# Mutating a nanobody against an SCP2 sterol-binding domain

The target was an SCP2 sterol-binding domain-containing protein from an Alphaproteobacteria bacterium, and the binder was a 125-residue nanobody. All structures and binding outcomes here are predictions, with no experimental measurements behind them.

Target sequence: MTLDTLIARFQDKLKTHPDFRATVKFDLGADGILLVDSTSRPGKVAAQDGEAQLTLTLAKDLLLGFMAGTKDPNVAYLTGKLKVKGPMGLAMKLNALLED

Starting nanobody: QVQLVESGGGSVQAGGSLRLSCAASGSLSGISYLGWFRQAPGKEREGVAALRKSDGSQYYANSVKGRFTVSLDNAKNTVYLQMNSLKPEDTALYYCAALRVDPRRRYSLPIEIYWGQGTQVTVSA

A model of the two together, with the target as the first chain:
């Protein structure tokens, strides 16, 4: 699955969650960076770096697993496979975007 | 409200063992995961080991697999981390954590994390 698929999934999630207003970065290592910026409407998702309120660092396949419901973000966080920089309160609002 | 108090840290030579304890005061009702994080100087806090309360499943960071064991004594509300074959790179401040998750959501980020104060582990060459 490519970054284009992730971009499309996040774009769809932003459409159905208009109250999510934040700038979130997914640092996927060698697979690149996804920037989700919903501080303005319409929200934007792009394969680019930038400033963000919240940064999640994880492997691409792990992020796909979160969104498919096959991987547990808590286990990833507790074992160092997911790193979170920024307010955990904001990270909790991501739950709506990360699940189907 | 959960309060967590770590103990058992100390200094040990490489190859040695330590057992950390994390006593919880208050009810663990509603807590889905219990685990251990560590933070070395100049580094970010990282997850080390975890236990899912519902079924006792254990999870480990790759760097500690086969050397560390997490366990829970429900009667004492105490989480343990048995650390064997310690290496200098295991030197860090170790934190106990309790994670509450939304019970209405399958596999989501935690809605609340309780942290202990930390206990220092120092491993000399």

Residues are numbered sequentially along each chain, without an antibody numbering scheme.

The starting design sat against a largely helical surface. Binder Y33, in CDR1, hydrogen-bonded to target D72 and, with F37, A50, Y59 and L99, covered the target stretch from N74 to L78. In CDR3, Y107 lay along the target's G69 to D72, while L109, P110, I111 and I113 met a nonpolar patch including target P73, M88, A91 and M92. Binder R105 formed a salt bridge with target E99.

Each mutant was built on the running best, initially this design, and compared with it.

## G30D+L109F+I113V

This mutant was expected to be a stronger binder. In CDR3, L109 had touched target P73 and A91. The larger F109 also reached L56, F66, L82 and L98, keeping the backbone hydrogen bond to target N95. Binder V113 retained target M88 but lost Y77, and position 30 stayed off the interface. Better filling of a hydrophobic pocket was the likeliest explanation, though the mutations came together. All three entered the running best.

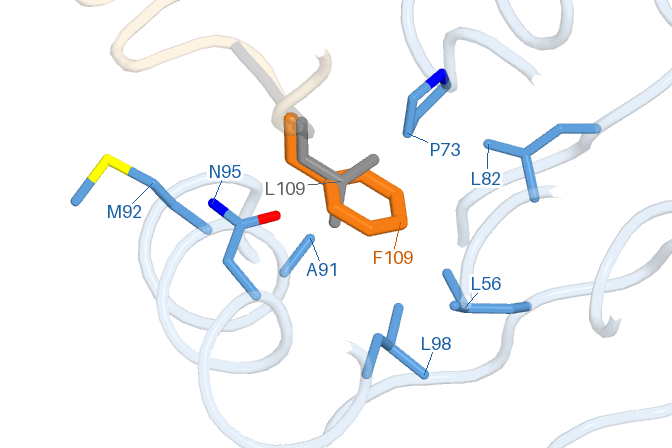
L109F among target L56, P73, L82, A91 and L98, with the old side chain gray, the new one orange and target residues blue. The close-ups each come from a single predicted structure, whose polar contacts are dashed; some don't hold up in repeat predictions, and the text doesn't count them.

## S29D+V101T+R104S

Predicted binding stayed about the same. Binder positions 29 and 104 made no lasting contact before or after, and T101 only grazed target N74, as valine had. A backbone hydrogen bond between binder G47 and target G80 disappeared at no apparent cost. The running best was unchanged.

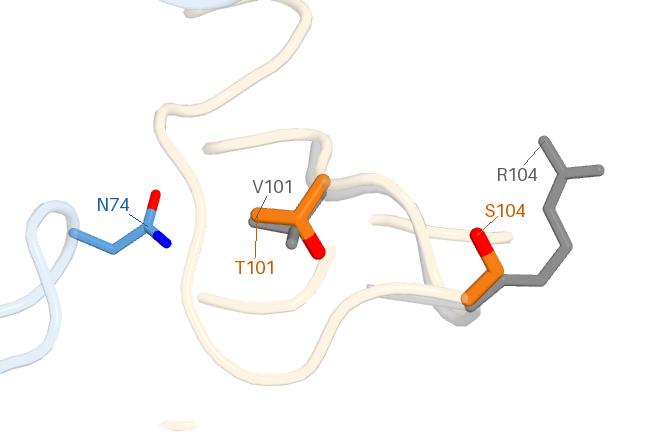
V101T and R104S, shown with target N74.

## Y33W+Y59F+L99D

A much weaker binder was expected. Binder W33 still touched target V75 and L78 but lost tyrosine's hydrogen bond to D72, while F59 kept its contact with V75. Binder D99 hydrogen-bonded to target N74 but gave up L78. Placing a charge beside that leucine may have been costly, since a carboxylate resists leaving water. The mutant was dropped.

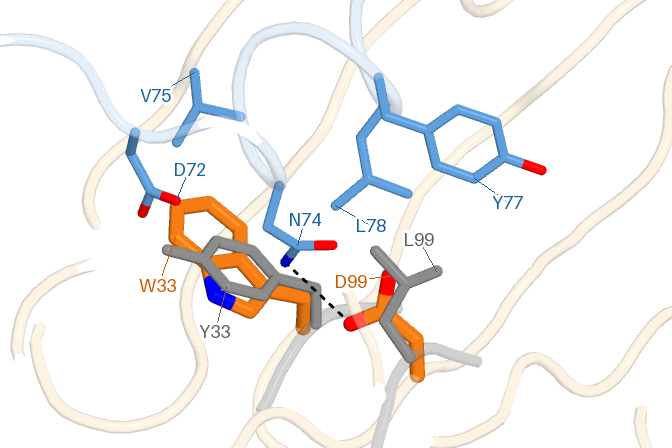
Y33W and L99D near target D72, N74, V75 and L78.

## Y33G+A50L+R52H+P110R

This combination was expected to bind far more weakly and was set aside. It could not be placed reliably on the target, so its contacts were unknown. Glycine removed the binder ring that had met target D72 and L78, leucine added bulk where A50 had touched L78, and arginine replaced the proline against target M88. Binder R52 had been uninvolved.

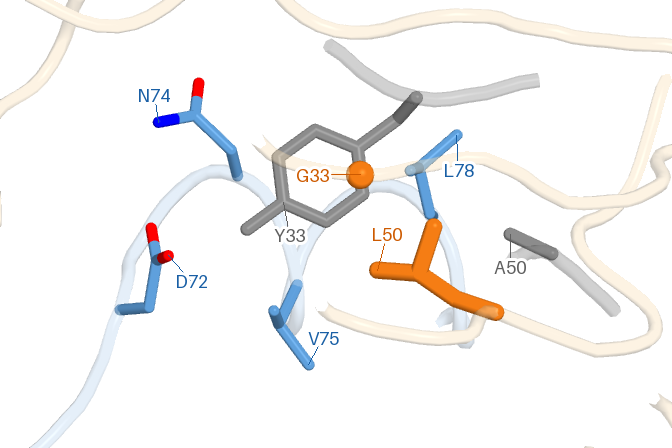
Y33G and A50L, shown with target D72, N74, V75 and L78.

## Y33R+R52N+R105L+S108R

Predicted binding fell sharply, and nothing was kept. Binder R33 formed a salt bridge with target D72 but lost N74 and V75, while L105 gave up the salt bridge to target E99. Binder R108 preserved the backbone bond to target N74, and N52 made no contact. The new charge pair apparently could not offset the other changes.

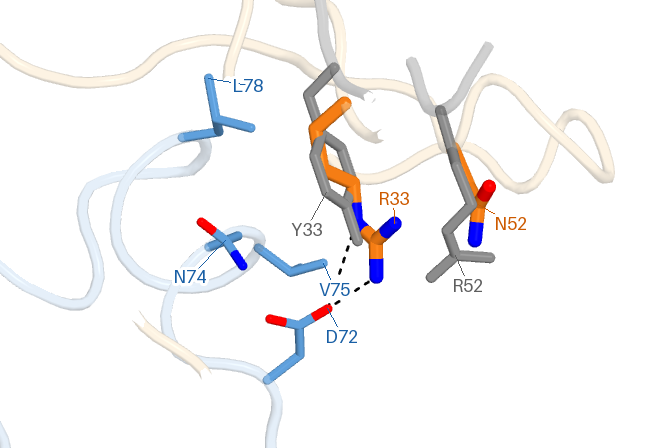
Y33R and R52N near target D72, N74, V75 and L78.

## L99V+F109Y+P110E

The mutant was expected to be a far weaker binder and was discarded. Binder Y109 lost the whole pocket and the bond to target N95, E110 lost target M88, and the shorter V99 only brushed target L78. A hydroxyl and a carboxylate probably suited this oily surface poorly, as both need polar partners when buried.

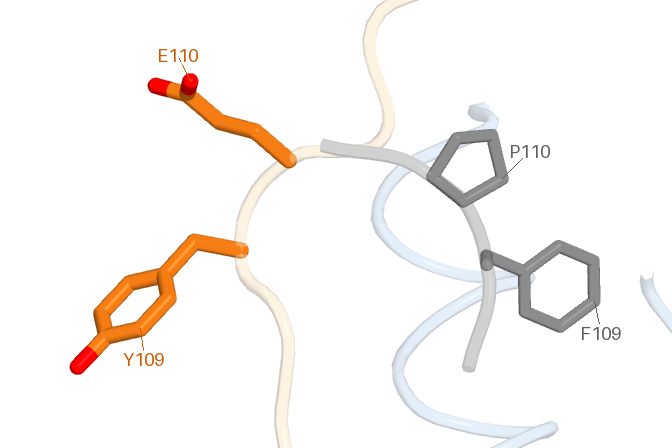
F109Y and P110E, with the old binder laid onto the new pose and no target residue near enough to draw.

## V101A+Y107K+S108D

Expected binding was essentially unchanged, so the running best stood. Binder K107 traded tyrosine's broad contact along target G69 to D72 for a hydrogen bond to the G69 backbone. Binder D108 kept its backbone bond to target N74 and touched N95, while A101 lost a marginal contact. The ring at 107 thus seemed replaceable.

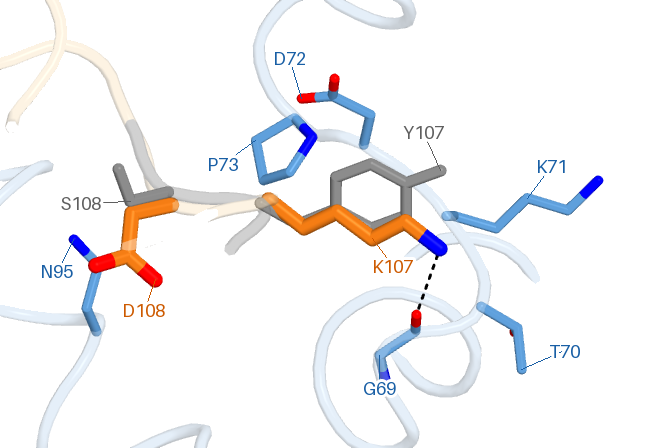
Y107K and S108D beside target G69 to P73 and N95.

## Y59F+Y107D+S108R+F109Y

The prediction was for a weaker binder, which was not retained. Binder Y109 again lay outside the pocket, only skimming target M92, K93 and A96. Binder D107 left the target's G69 to D72 stretch, R108 lost the bond to N74, and the salt bridge to E99 broke. Although binder F59 still met target V75, CDR3 had lost much of its hold.

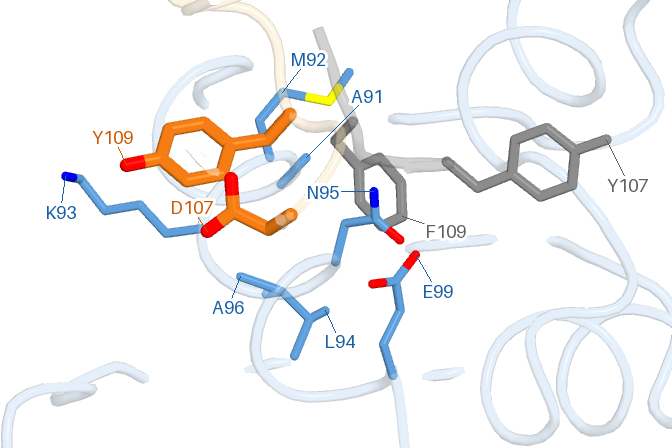
F109Y and Y107D beside target A91 to A96 and E99.

## Y107F+S108G+V113F

This mutant was expected to bind more weakly and was dropped. Binder F107 and G108 preserved their predecessors' contacts, and F113 added target Y77. Elsewhere, binder F109 lost target A91 and P110 lost M88, though R52 gained a salt bridge to D72. The bulkier residue at 113 may have shifted CDR3, but the contacts gave no clear cause.

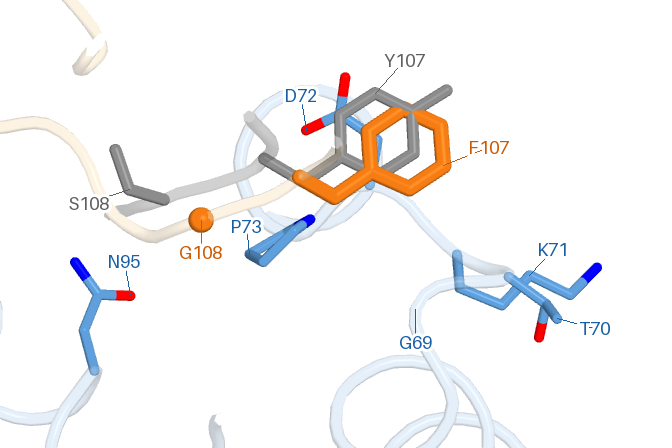
Y107F and S108G near target G69 to P73 and N95.

## V101T+R104S+F109L

A weaker binder was expected, leaving the running best in place. Binder L109 still reached target P73, A91 and L98 and added L94, but lost L56, F66 and L82. V101T and R104S changed no contacts of their own and had appeared in an earlier neutral mutant. That pointed to the loss of phenylalanine's reach as the cause.

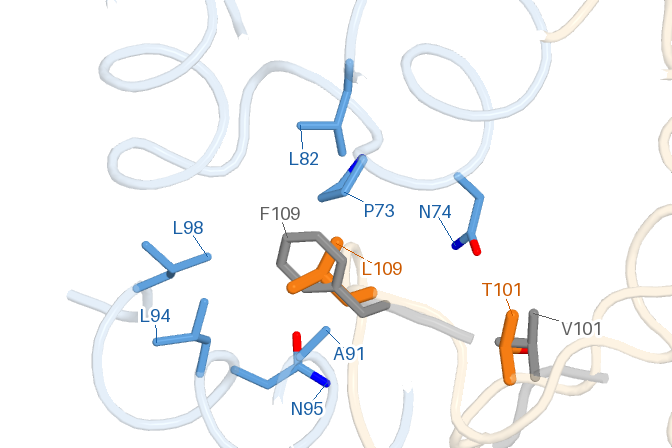
F109L and V101T with target P73, N74, L82, A91, L94 and L98.

## Y59P+L99N+F109N

Binding was predicted to be far weaker, and no dependable complex emerged. Polar amides replaced the binder side chains that had covered target L78 and filled the pocket, while proline removed the ring against target V75 and may have strained the backbone. Their separate effects could not be told apart, and none was kept.

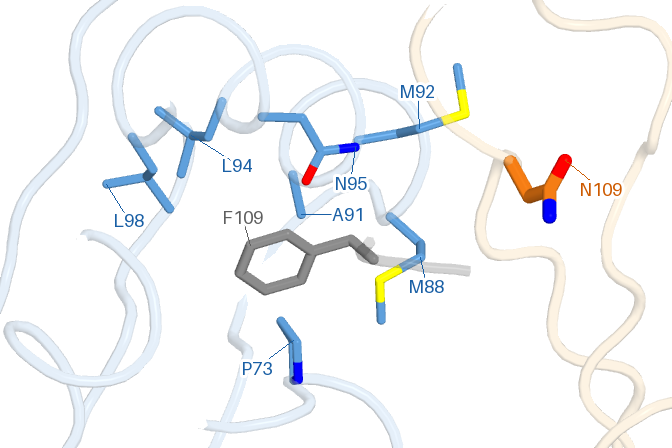
F109N near target P73, A91, L94 and L98, with the mutant laid onto the earlier design's pose.

## Y59F+F109M+P110R

The mutant was expected to be a weaker binder and was passed over. Binder M109 kept the backbone bond to target N95 but otherwise met only P73, suggesting that a flexible hydrophobic chain could not stand in for the ring. Binder R110 lost target M88 and only grazed N74 and M92, while F59 stayed on target V75.

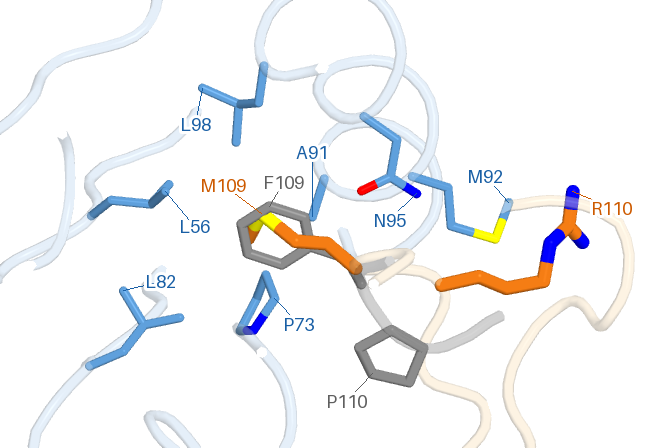
F109M and P110R near target L56, P73, L82, M92 and N95.

## R105L+S108Y+F109L

Expected binding weakened, so the running best stayed. Binder Y108 gained contacts with target N95, L98 and E99, but L105 lost the salt bridge and L109 retreated to target P73 and A91. Extra contact at the rim apparently did not repay these losses.

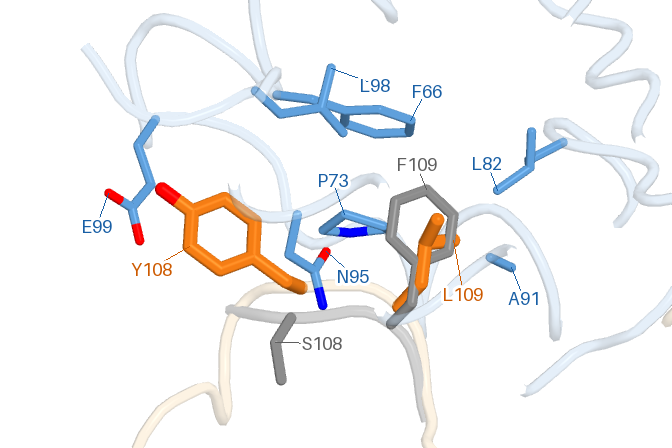
F109L and S108Y with target F66, P73, A91, N95, L98 and E99.

## R106W+Y107F+I111M

This mutant was expected to bind about as well as the running best and did not replace it. Binder W106, like the arginine, stayed clear of the target. Binder F107 kept target G69 to K71 but lost D72, and M111 settled more fully against target M92. Added hydrophobicity at these positions brought no evident net gain.

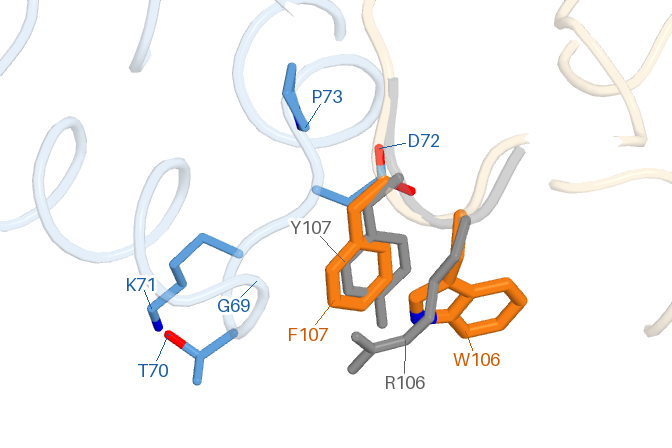
Y107F and R106W beside target G69 to P73.

## S32G+V101T+S108G

A stronger binder was expected, and it became the running best. Binder G108 made backbone hydrogen bonds to target D72 as well as N74, and R105 and F109 gained contact with target N95, though F109 lost F66. Binder G32 made no contact and T101 remained marginal. Glycine may have let the loop settle more closely, but S108G had also appeared in a mutant predicted to be weaker, so any benefit seemed to depend on context.

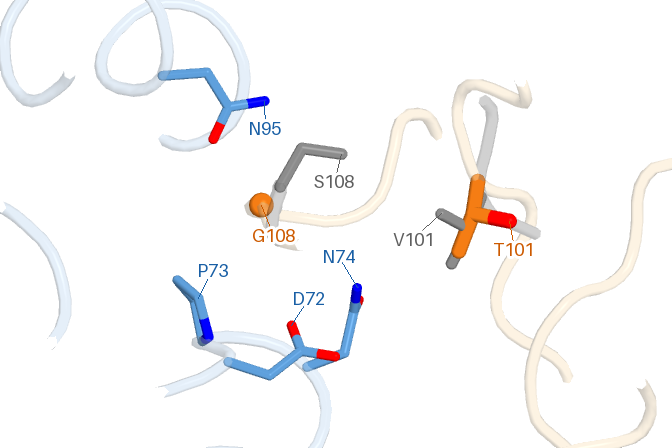
S108G and V101T near target D72, P73, N74 and N95.

## Y33H+K53R+R104V+I111K

The mutant was expected to be a stronger binder, and all four mutations were carried forward. The smaller binder H33 kept the hydrogen bond to target D72 and contact with N74, releasing V75 and L78. Binder K111 rested on target M92, presumably through its aliphatic stem, while positions 53 and 104 stayed uninvolved.

Elsewhere, binder R52 formed a salt bridge with target D72, A49 gained a backbone bond to L78 and D102 met M92, while Y107 lost G69 to K71. The gain may have come from this wider resettling, and no single mutation could be credited.

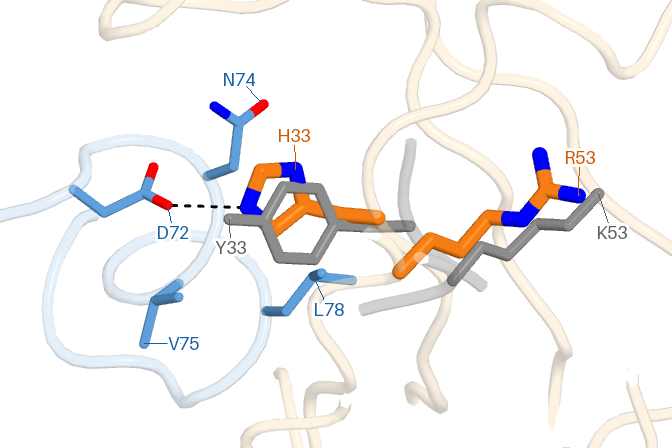
Y33H and K53R, shown with target D72, N74, V75 and L78.

## G35N+A97K+G108A

Far weaker binding was expected, and the mutant was rejected. Binder G35 and A97 had both just brushed target L78. Now N35 pressed against it and K97 grazed target Y77, while binder V48 and A49 lost their backbone bonds to L78 and L99 lost contact with it. Binder A108 kept its bond to target N74. Larger polar side chains had probably crowded L78 out of its seat.

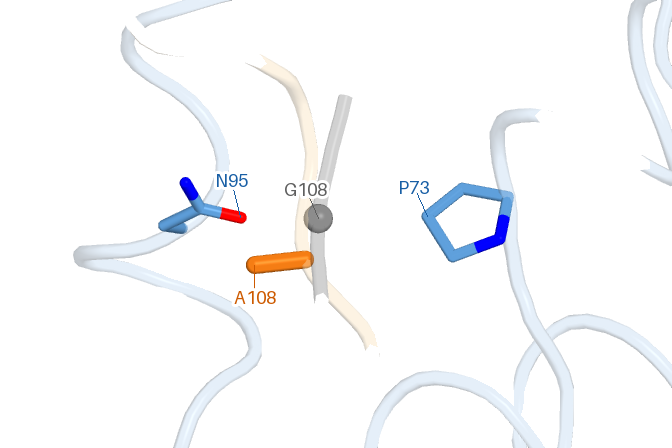
G108A beside target P73 and N95.

## The final design

The best design overall was the Y33H+K53R+R104V+I111K mutant, which also carried G30D+L109F+I113V and S32G+V101T+S108G. It was expected to be a much stronger binder than the start, and its interface was modelled with confidence.

Final nanobody: QVQLVESGGGSVQAGGSLRLSCAASGSLSDIGHLGWFRQAPGKEREGVAALRRSDGSQYYANSVKGRFTVSLDNAKNTVYLQMNSLKPEDTALYYCAALRTDPVRRYGFPKEVYWGQGTQVTVSA

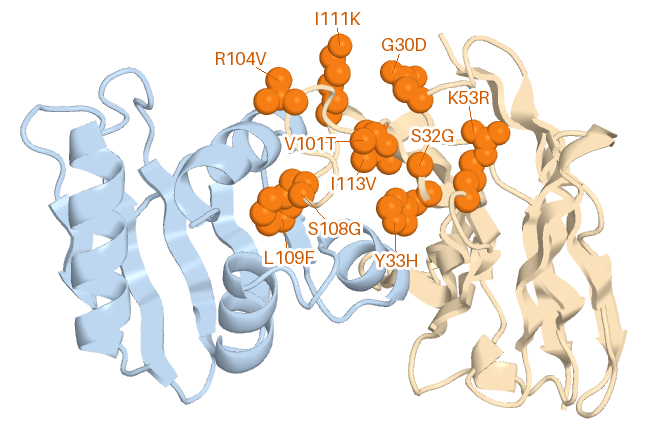
The final complex, with the target pale blue, the binder pale orange and side chains that differ from the start as orange spheres.

## What this target wants from a binder

The predictions favored phenylalanine at binder position 109, filling the pocket of target L56, F66, P73, L82, A91 and L98. Every mutant with leucine, methionine, tyrosine or asparagine there was expected to be weaker, although each carried other mutations too.

They also favored a snug, nonpolar seat for target L78, built from binder F37, A50 and L99, with small residues at 35 and 97 and backbone bonds from V48 and A49. Nearby, binder Y59 covered target V75, and P110 and V113 covered M88.

Around these patches, the preferred polar contacts were histidine or tyrosine at binder 33 bonding to target D72, arginines at 52 and 105 pairing with target D72 and E99, and backbone bonds from 108 and 109 to target N74 and N95. Glycine served at 108 in the final design, while binder positions 101, 104, 106, 107 and 111 appeared more tolerant.

The predictions argued against polar groups in the pocket, charge at binder 110, and polar or bulky additions around target L78, even when a mutation offered a new hydrogen bond.